Side-chain changes in a minibinder against a CVNH domain-containing protein

The target is a CVNH domain-containing protein, with the sequence: MLRSIALLAGLASAAPASADVDYFDTPSGNINCSVGIDRDMSDVICTIFERTPTLPRPGNCRSSGHTVSMTNRGPVTVECDRPGTSYARPSGPGPQVLQYGERWDIGGILCVSSRKGLECRNESGHGFFLSRAKQVVY

The starting minibinder is: GEAKIFVLSKKGITVYLVVQGDIVRVRITDKKIRKIEGYTVKLDNLEEFIESFDDKTIKEILKELYEEIKAQ

Backbone model:
């Protein structure tokens, strides 16, 4: 039985394909994002924990507007929940923080943090804005 | 808390599980169709989450990663 790989990702930390998945929070901790960076396809996935919902429910999802994603060139997807989904904030220290006024500009995806919220946009002009009061995709 | 990262790829699908405390952040990418999915799941509910998938490859990867998490 080949048991070769799972331990590498957990402990080695320096997996060869790694890749480049980075994580950041907004300063309030209300929005958490991860960014996957690859030569061929970059992506961003962001979750907002507390909000007044303003996004339309995608398809037949029961929960909408918490998690959005896009690649560097594709349209925004509003993710549907699955069994086990949780939007409670993780306890303990978060990853790095994208402070107000700072930007994350890697892999054809630009995210800008401000007191108004978090906006991310890709190479094709698709993007999203997330705040407690308003969530928009374009 | 410190995050632990688990990753596995099969058939052009890559899954990352990032475990921090009782929360697992899930990233699923399929390069063939240029699609990504993201989820935030309670660690205690991970089996229920895995069983919710119809795609056999995604489910297989998630089950293997879950076994590695349990081996910690």
């Amino acid at each position: 039985m080949l048991r070769s790989i799972a331990l590498l990702a957990g402990l080695a930390s320096a997996a060869p394909a790694s890749a480049d998945v980075d994580y950041f929070d907004t300063p309030s901790g209300n929005i958490n994002c991860s960014v996957g960076i690859d030569r061929d396809m970059s992506d961003v996935i962001c979750t907002i924990f507390e909000r007044t919902p303003t996004l339309p429910r995608p398809g037949n999802c029961r929960s909408s507007g918490h998690t959005v994603s896009m690649t560097n060139r594709g349209p925004v997807t509003v993710e549907c929940d699955r069994p086990g989904t949780s939007y409670a904030r993780p306890s303990g220290p978060g990853p790095q923080v994208l402070q107000y006024g700072e930007r994350w500009d890697i892999g054809g995806i630009l995210c800008v943090s401000s007191r108004k919220g978090l906006e991310c946009r890709n190479e094709s002009g698709h993007g999203f804005f997330l705040s407690r009061a308003k969530q928009v995709v374009y | 808390g410190e995050a632990k990262i688990f990753v596995l790829s099969k058939k052009g699908i890559t899954v990352y599980l990032v475990v921090q405390g009782d929360i697992v952040r899930v990233r699923i990418t399929d390069k063939k169709i240029r699609k990504i999915e993201g989820y935030t799941v309670k660690l205690d509910n991970l089996e229920e989450f895995i069983e919710s998938f119809d795609d056999k490859t995604i489910k297989e990867i998630l089950k293997e990663l879950y076994e590695e998490i349990k081996a910690q």

All structures and effects on binding are informed guesses from structure prediction, not measurements.

The first variant makes two binder changes, A3P and R25Q. Loop residue A3 has no steady contact, while R25, on strand 3, packs against and hydrogen-bonds to target N32. In our computational screen, the pair is predicted to strengthen binding, and it becomes the baseline. Q25 keeps the hydrogen bond, P3 makes no steady contact, and binder T40 now meets target Y87. A neutral amide seems sufficient beside target N32, though either change could explain the gain.

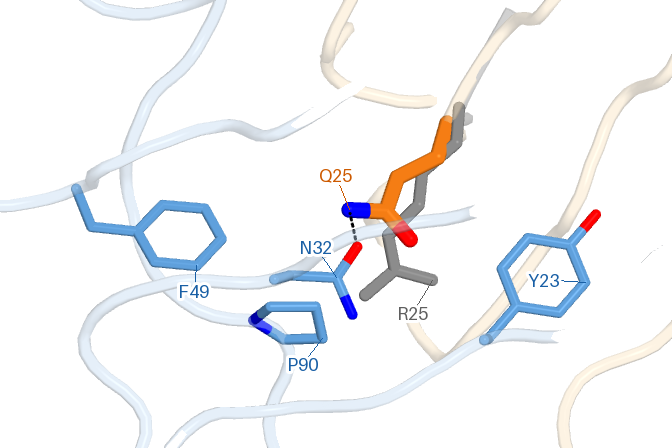
R25Q near target Y23 and N32, with the old side chain gray, the new one orange and target residues blue. Only one of the repeated predictions is pictured each time, with dashes for its possible hydrogen bonds; the text goes by what most predictions agree on, which may be fewer bonds.

Next come R27Q, F53M and E68D. On strand 3, R27 lies against target V21, S34 and I45, hydrogen-bonds to S34 and forms a salt bridge with target D43. Loop residue F53 rests on target R82, and E68, in helix 2, has no steady contact. For this variant, predicted binding is far lower. The model cannot place it reliably, so its contacts are unknown. Losing arginine's reach and charge is a plausible cause.

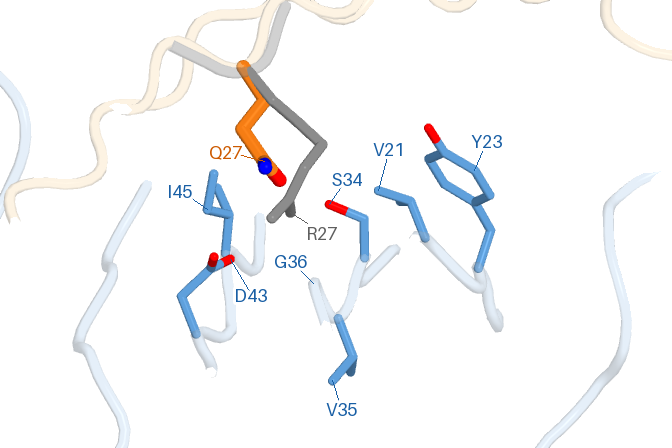
R27Q laid onto the baseline pose, near target S34, D43 and I45.

Another variant combines Q25I, E37Q, S52P and F53I. Q25 bonds to target N32, and E37, on strand 4, grazes target I45, E79 and R82. S52, in helix 1, hydrogen-bonds to target R82, on which F53 rests. Together these changes strongly disfavor modelled binding. Isoleucine cannot supply the N32 bond, P52 keeps only packing on target P83, I53 scarcely reaches R82, and binder Y39 loses its R82 bond too. Stripping away these polar contacts probably hurts.

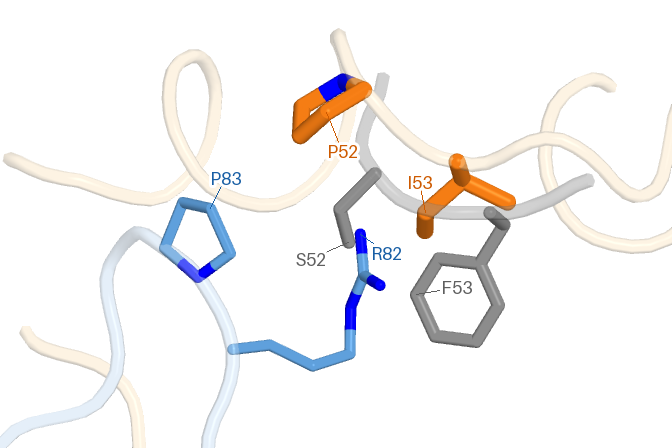
S52P and F53I beside target R82 and P83.

Now consider I5A, Y16T and T40I. I5, on strand 1, brushes target Y23, and Y16, on strand 2, leans on target V21. T40, on strand 4, touches target Y87 and pairs backbone to backbone with target S86. Incorporating these changes is expected to boost affinity, and they enter the baseline. A5 and T16 make little or no contact, but I40 keeps the backbone bond and settles against target T47 and F49. A better hydrophobic fit there is a reasonable explanation, though it is not isolated.

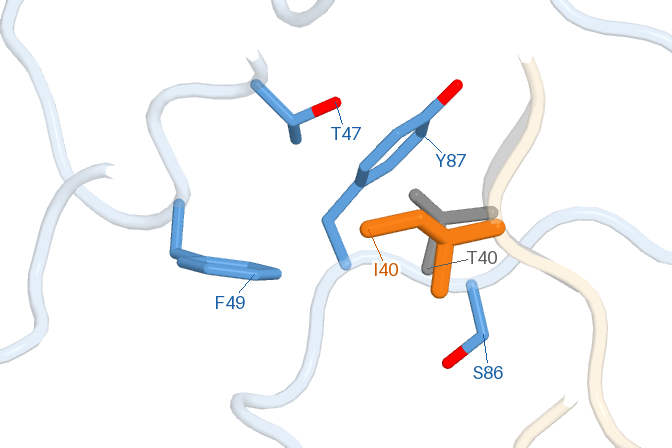
T40I among target T47, F49, S86 and Y87.

K42T and F49Y follow. K42, on strand 4, makes a backbone bond with target G84 and packs on target S86, while F49, in helix 1, lies against target R82. With these changes, the binder's predicted hold loosens. Y49 still meets R82, but T42 loses the backbone bond and only skims G84 and S86, which suggests that weakened backbone pairing is the cost.

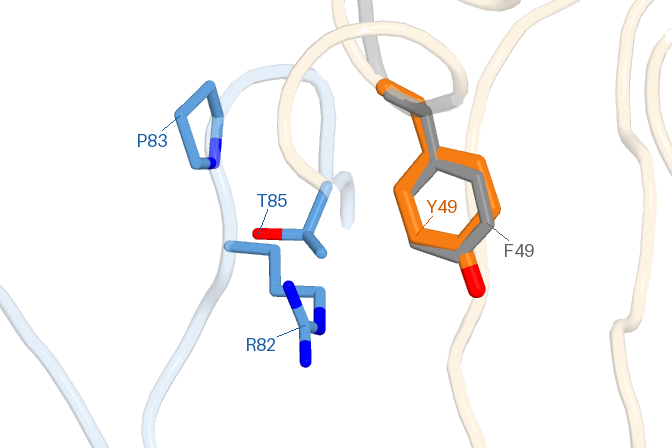
F49Y near target R82, P83 and T85.

The next changes are K11E, T29V, I36P and E48I. Loop residue K11 has no steady contact, and T29, on strand 3, grazes target M41 and D43. I36, on strand 4, sits against target D43, S69 and M70, and E48, in helix 1, against target P83. Compared with the baseline, this variant is predicted to bind tighter, and it replaces it. P36 adds packing on target I45 and T71 and a backbone bond to S69, while the other changed positions keep similar contacts. Proline's compact ring may explain the gain, which comes despite a lost salt bridge between binder E37 and target R82.

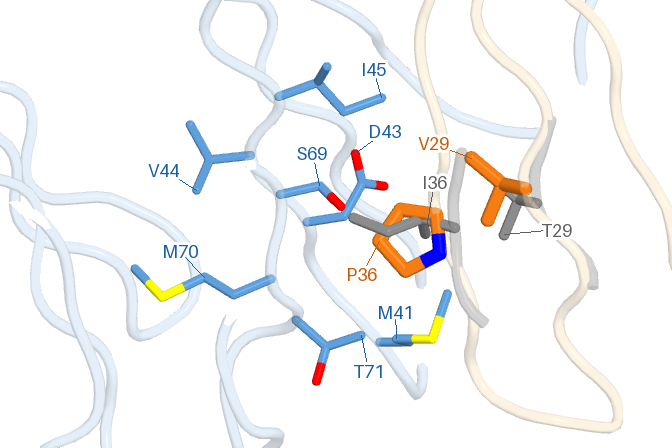
I36P and T29V near target M41, D43, I45, S69 and T71.

I40H and S52Q alter the residue resting on target T47 and the serine bonded to target R82. The screen predicts much weaker binding. The pose shifts, and H40 finds hydrogen bonds to target D81 and Y87 but gives up the S86 backbone pairing. Q52 has no steady contact, and binder Y39 loses its R82 bond. The new bonds apparently cannot replace the old arrangement.

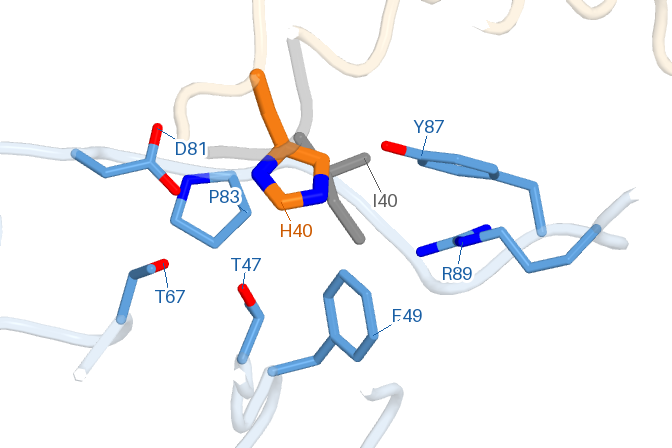
I40H near target T47, D81, P83 and Y87.

G1A and K42I change the binder's first residue, which skims target S91 through P93, and the lysine paired with target G84. For this pair, computed binding is about steady, so the baseline stays. A1 has no steady contact, while I42 keeps both the G84 backbone bond and the S86 packing. Position 42 seems to depend more on backbone placement than on charge.

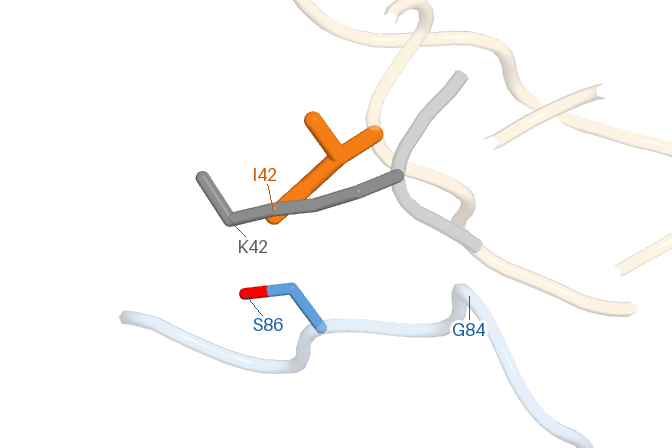
K42I beside target G84 and S86.

Then come Q20D, I23V, G38Y and F53G. Q20, on strand 2, packs on target P90 and bonds to the backbone of target S91 and P93. I23, on strand 3, touches target A88 and P90. G38, on strand 4, grazes target I45, T67 and E79, and F53 rests on target R82. These changes heavily disfavor predicted binding. The pose moves, D20 and G53 largely lose contact, and Y38 reaches target Y23, N32, S34 and I45. Binder R27 loses its packing on S34 and I45, so the tyrosine may be crowding it out.

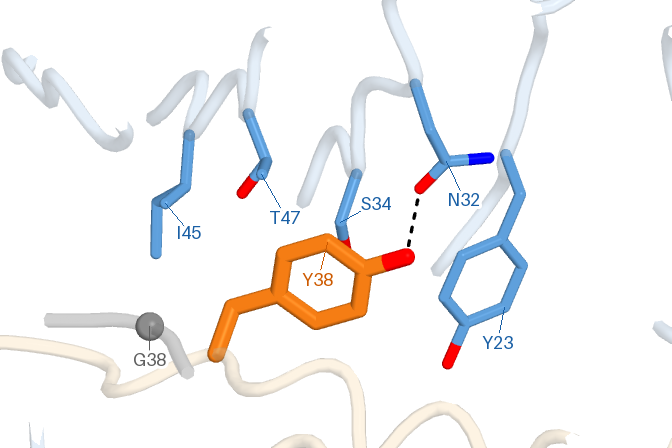
G38Y among target Y23, N32, S34 and I45.

P36H, G38W, Y39W and I40N all fall on strand 4. P36 nestles by target S69 through T71, G38 skims target I45, Y39 bonds to target R82, and I40 meets target T47. Incorporating them is expected to reduce affinity sharply. H36 and W38 both press on target S34 and I45, and binder R27 loses its S34 packing. W39 drops the R82 bond and N40 the T47 contact. Crowding again looks likely, amid several other losses.

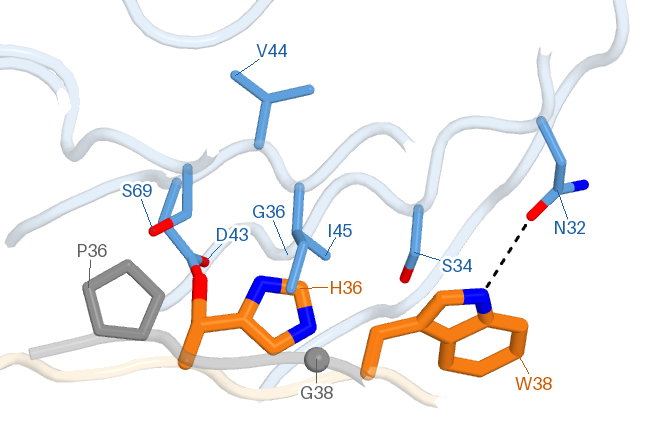
P36H and G38W near target S34, D43 and I45.

R34W and P36L also lie on strand 4. R34 packs on target M41 and hydrogen-bonds to target N72 and the backbone of target D40, while P36 has its backbone bond to target S69. With this pair, the modelled hold loosens. Both new residues pack on the target, but all these hydrogen bonds disappear. Hydrophobic bulk seems a poor substitute here.

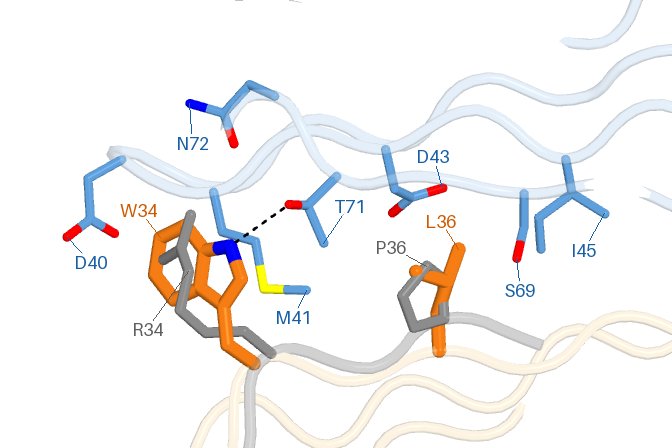
P36L and R34W near target D40, M41, S69 and N72.

G38D and V41I change the glycine near target I45 and the strand 4 valine on target G84. Against the baseline, the variant is predicted to bind more weakly. D38 bonds to target S34 and I41 adds target T85, yet binder P36 loses its packing on target S69 and M70, and binder R34 its bond to target N72. A side chain at 38 may push this stretch of strand out of place.

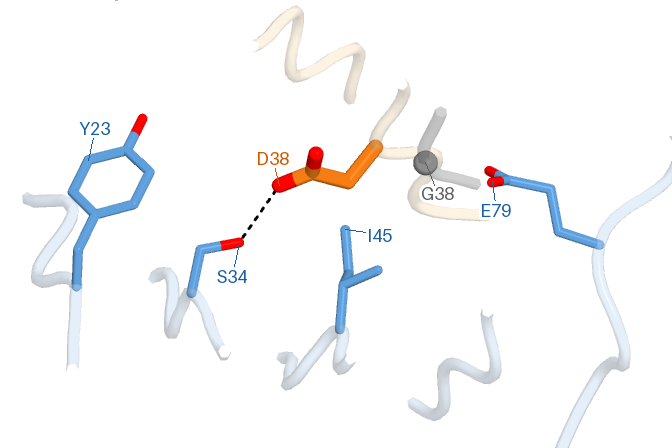
G38D near target S34, I45 and E79.

The following variant carries E2D, Q20R, R34Q and G38A. Loop residue E2 brushes target P93, Q20 bonds to target S91 and P93, R34 bonds to target D40 and N72, and G38 skims target I45. The screen predicts greatly weakened binding. R20 and Q34 keep packing but lose their hydrogen bonds. A38 meets I45, and binder P36 again slips from target S69 and M70, hinting that even a methyl group is awkward at 38.

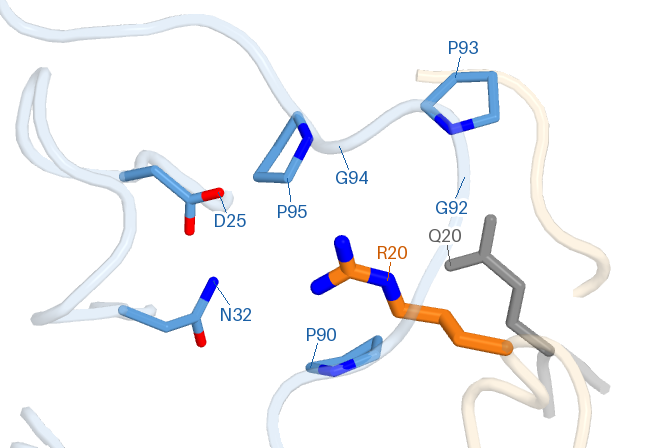
Q20R near target P90, G92 and P93.

Q25R, G38A and I40T come next. Q25 touches target Y23 and N32, G38 lies near target I45, and I40 packs on target T47. For this combination, predicted binding is much lower. R25 gains a salt bridge with target D25 but loses the N32 bond, T40 trades T47 for target F49, and with A38 against I45, binder P36 again loses packing on target S69. Undoing two earlier changes and filling position 38 could each contribute.

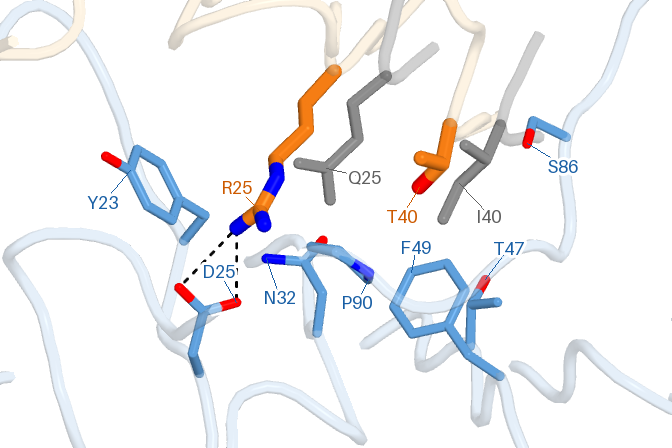
I40T and Q25R near target D25, N32, T47 and F49.

I23R, I40L and F53Y replace residues that pack, respectively, on target A88 and P90, on T47, and on R82. The set has a roughly neutral influence on modelled binding and is not carried forward. R23 makes only glancing contact, L40 keeps the S86 pairing while meeting target F49 and Y87, and Y53 adds a hydrogen bond to R82. Similar side chains seem acceptable at 40 and 53, although gains and losses may cancel.

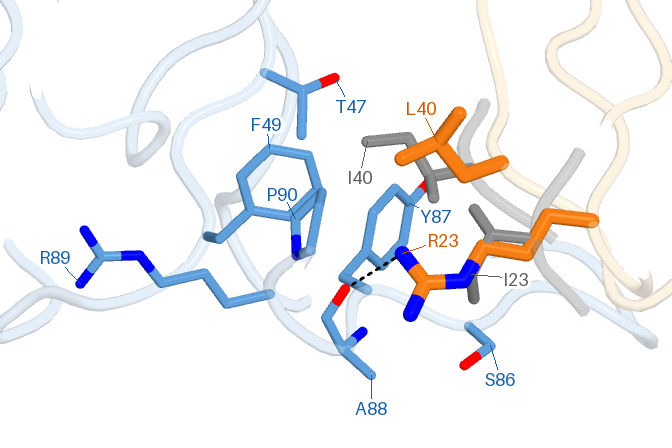
I40L and I23R near target F49, Y87, A88 and P90.

R27F and K31R alter the arginine bridging to target D43 and a loop lysine bridging to target D38. Incorporating both is expected to cut affinity severely. R31 keeps its salt bridge, whereas F27 packs on target S34 and I45 with no hydrogen bonds or salt bridge. This points to R27's polar contacts as the important loss.

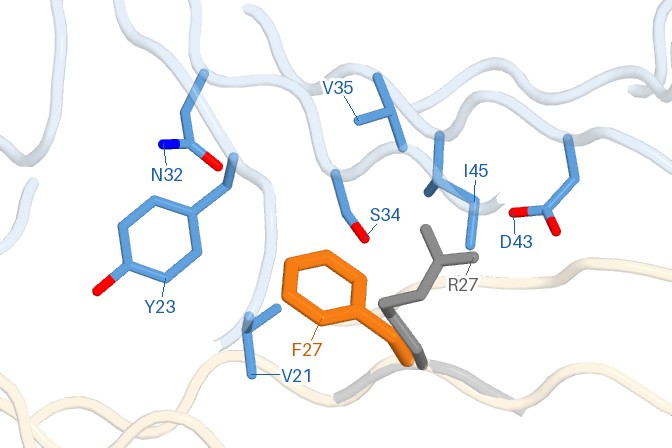
R27F among target S34, D43 and I45.

Q20E, I23E, R27K and K42M change the residues touching target P90, the arginine at target S34 and D43, and the lysine paired with target G84. With them, the predicted hold loosens greatly. E20 and E23 largely lose contact, and M42 loses the backbone bond. K27 keeps the D43 salt bridge but not the S34 bonds. Charge alone may be insufficient at 27, though the other losses cloud that reading.

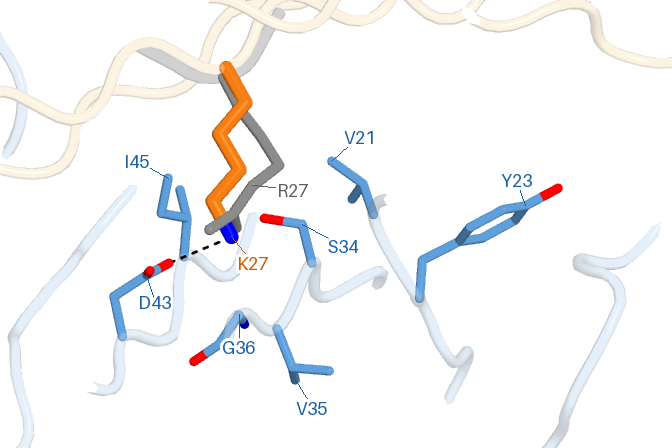
R27K near target V21, S34, D43 and I45.

Q20H and I23L replace the glutamine bonded to target S91 and P93 and the isoleucine on target A88 and P90. Variant and baseline are predicted to bind about equally, so the baseline stays. L23 preserves the packing, and H20 stays on P90 without the hydrogen bonds, which suggests those bonds are dispensable.

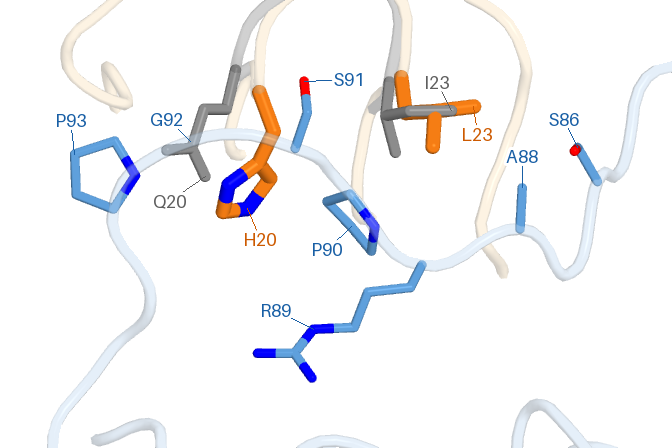
I23L and Q20H near target A88, P90 and P93.

The best design overall carries A3P, I5A, K11E, Y16T, R25Q, T29V, I36P, T40I and E48I. It is predicted to bind far better than the start, with a confidently modelled interface. Its sequence is: GEPKAFVLSKEGITVTLVVQGDIVQVRIVDKKIRKPEGYIVKLDNLEIFIESFDDKTIKEILKELYEEIKAQ

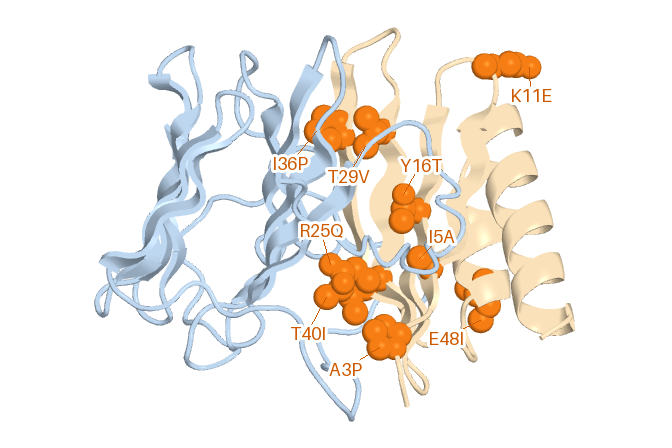
The final complex, with the target pale blue, the binder pale orange and side chains that differ from the start as orange spheres.

Because changes always come in groups, the lessons are inferences. The predictions favor arginine at binder position 27, combining packing with bonds to target S34 and D43, and glutamine at 25 beside target N32. Along strand 4, they favor arginine at 34 for target D40 and N72, proline at 36 by target S69, glycine at 38, and isoleucine or leucine at 40 near target T47 and F49. The backbones of 40 and 42 should stay paired with target S86 and G84. Around target R82, they favor tyrosine at 39, serine at 52 and aromatic rings at 49 and 53, while position 20 tolerates glutamine or histidine against target P90.

The predictions argue against replacing binder R27, adding any side chain at 38, placing acidic residues at 20, or trading established hydrogen bonds for bulk.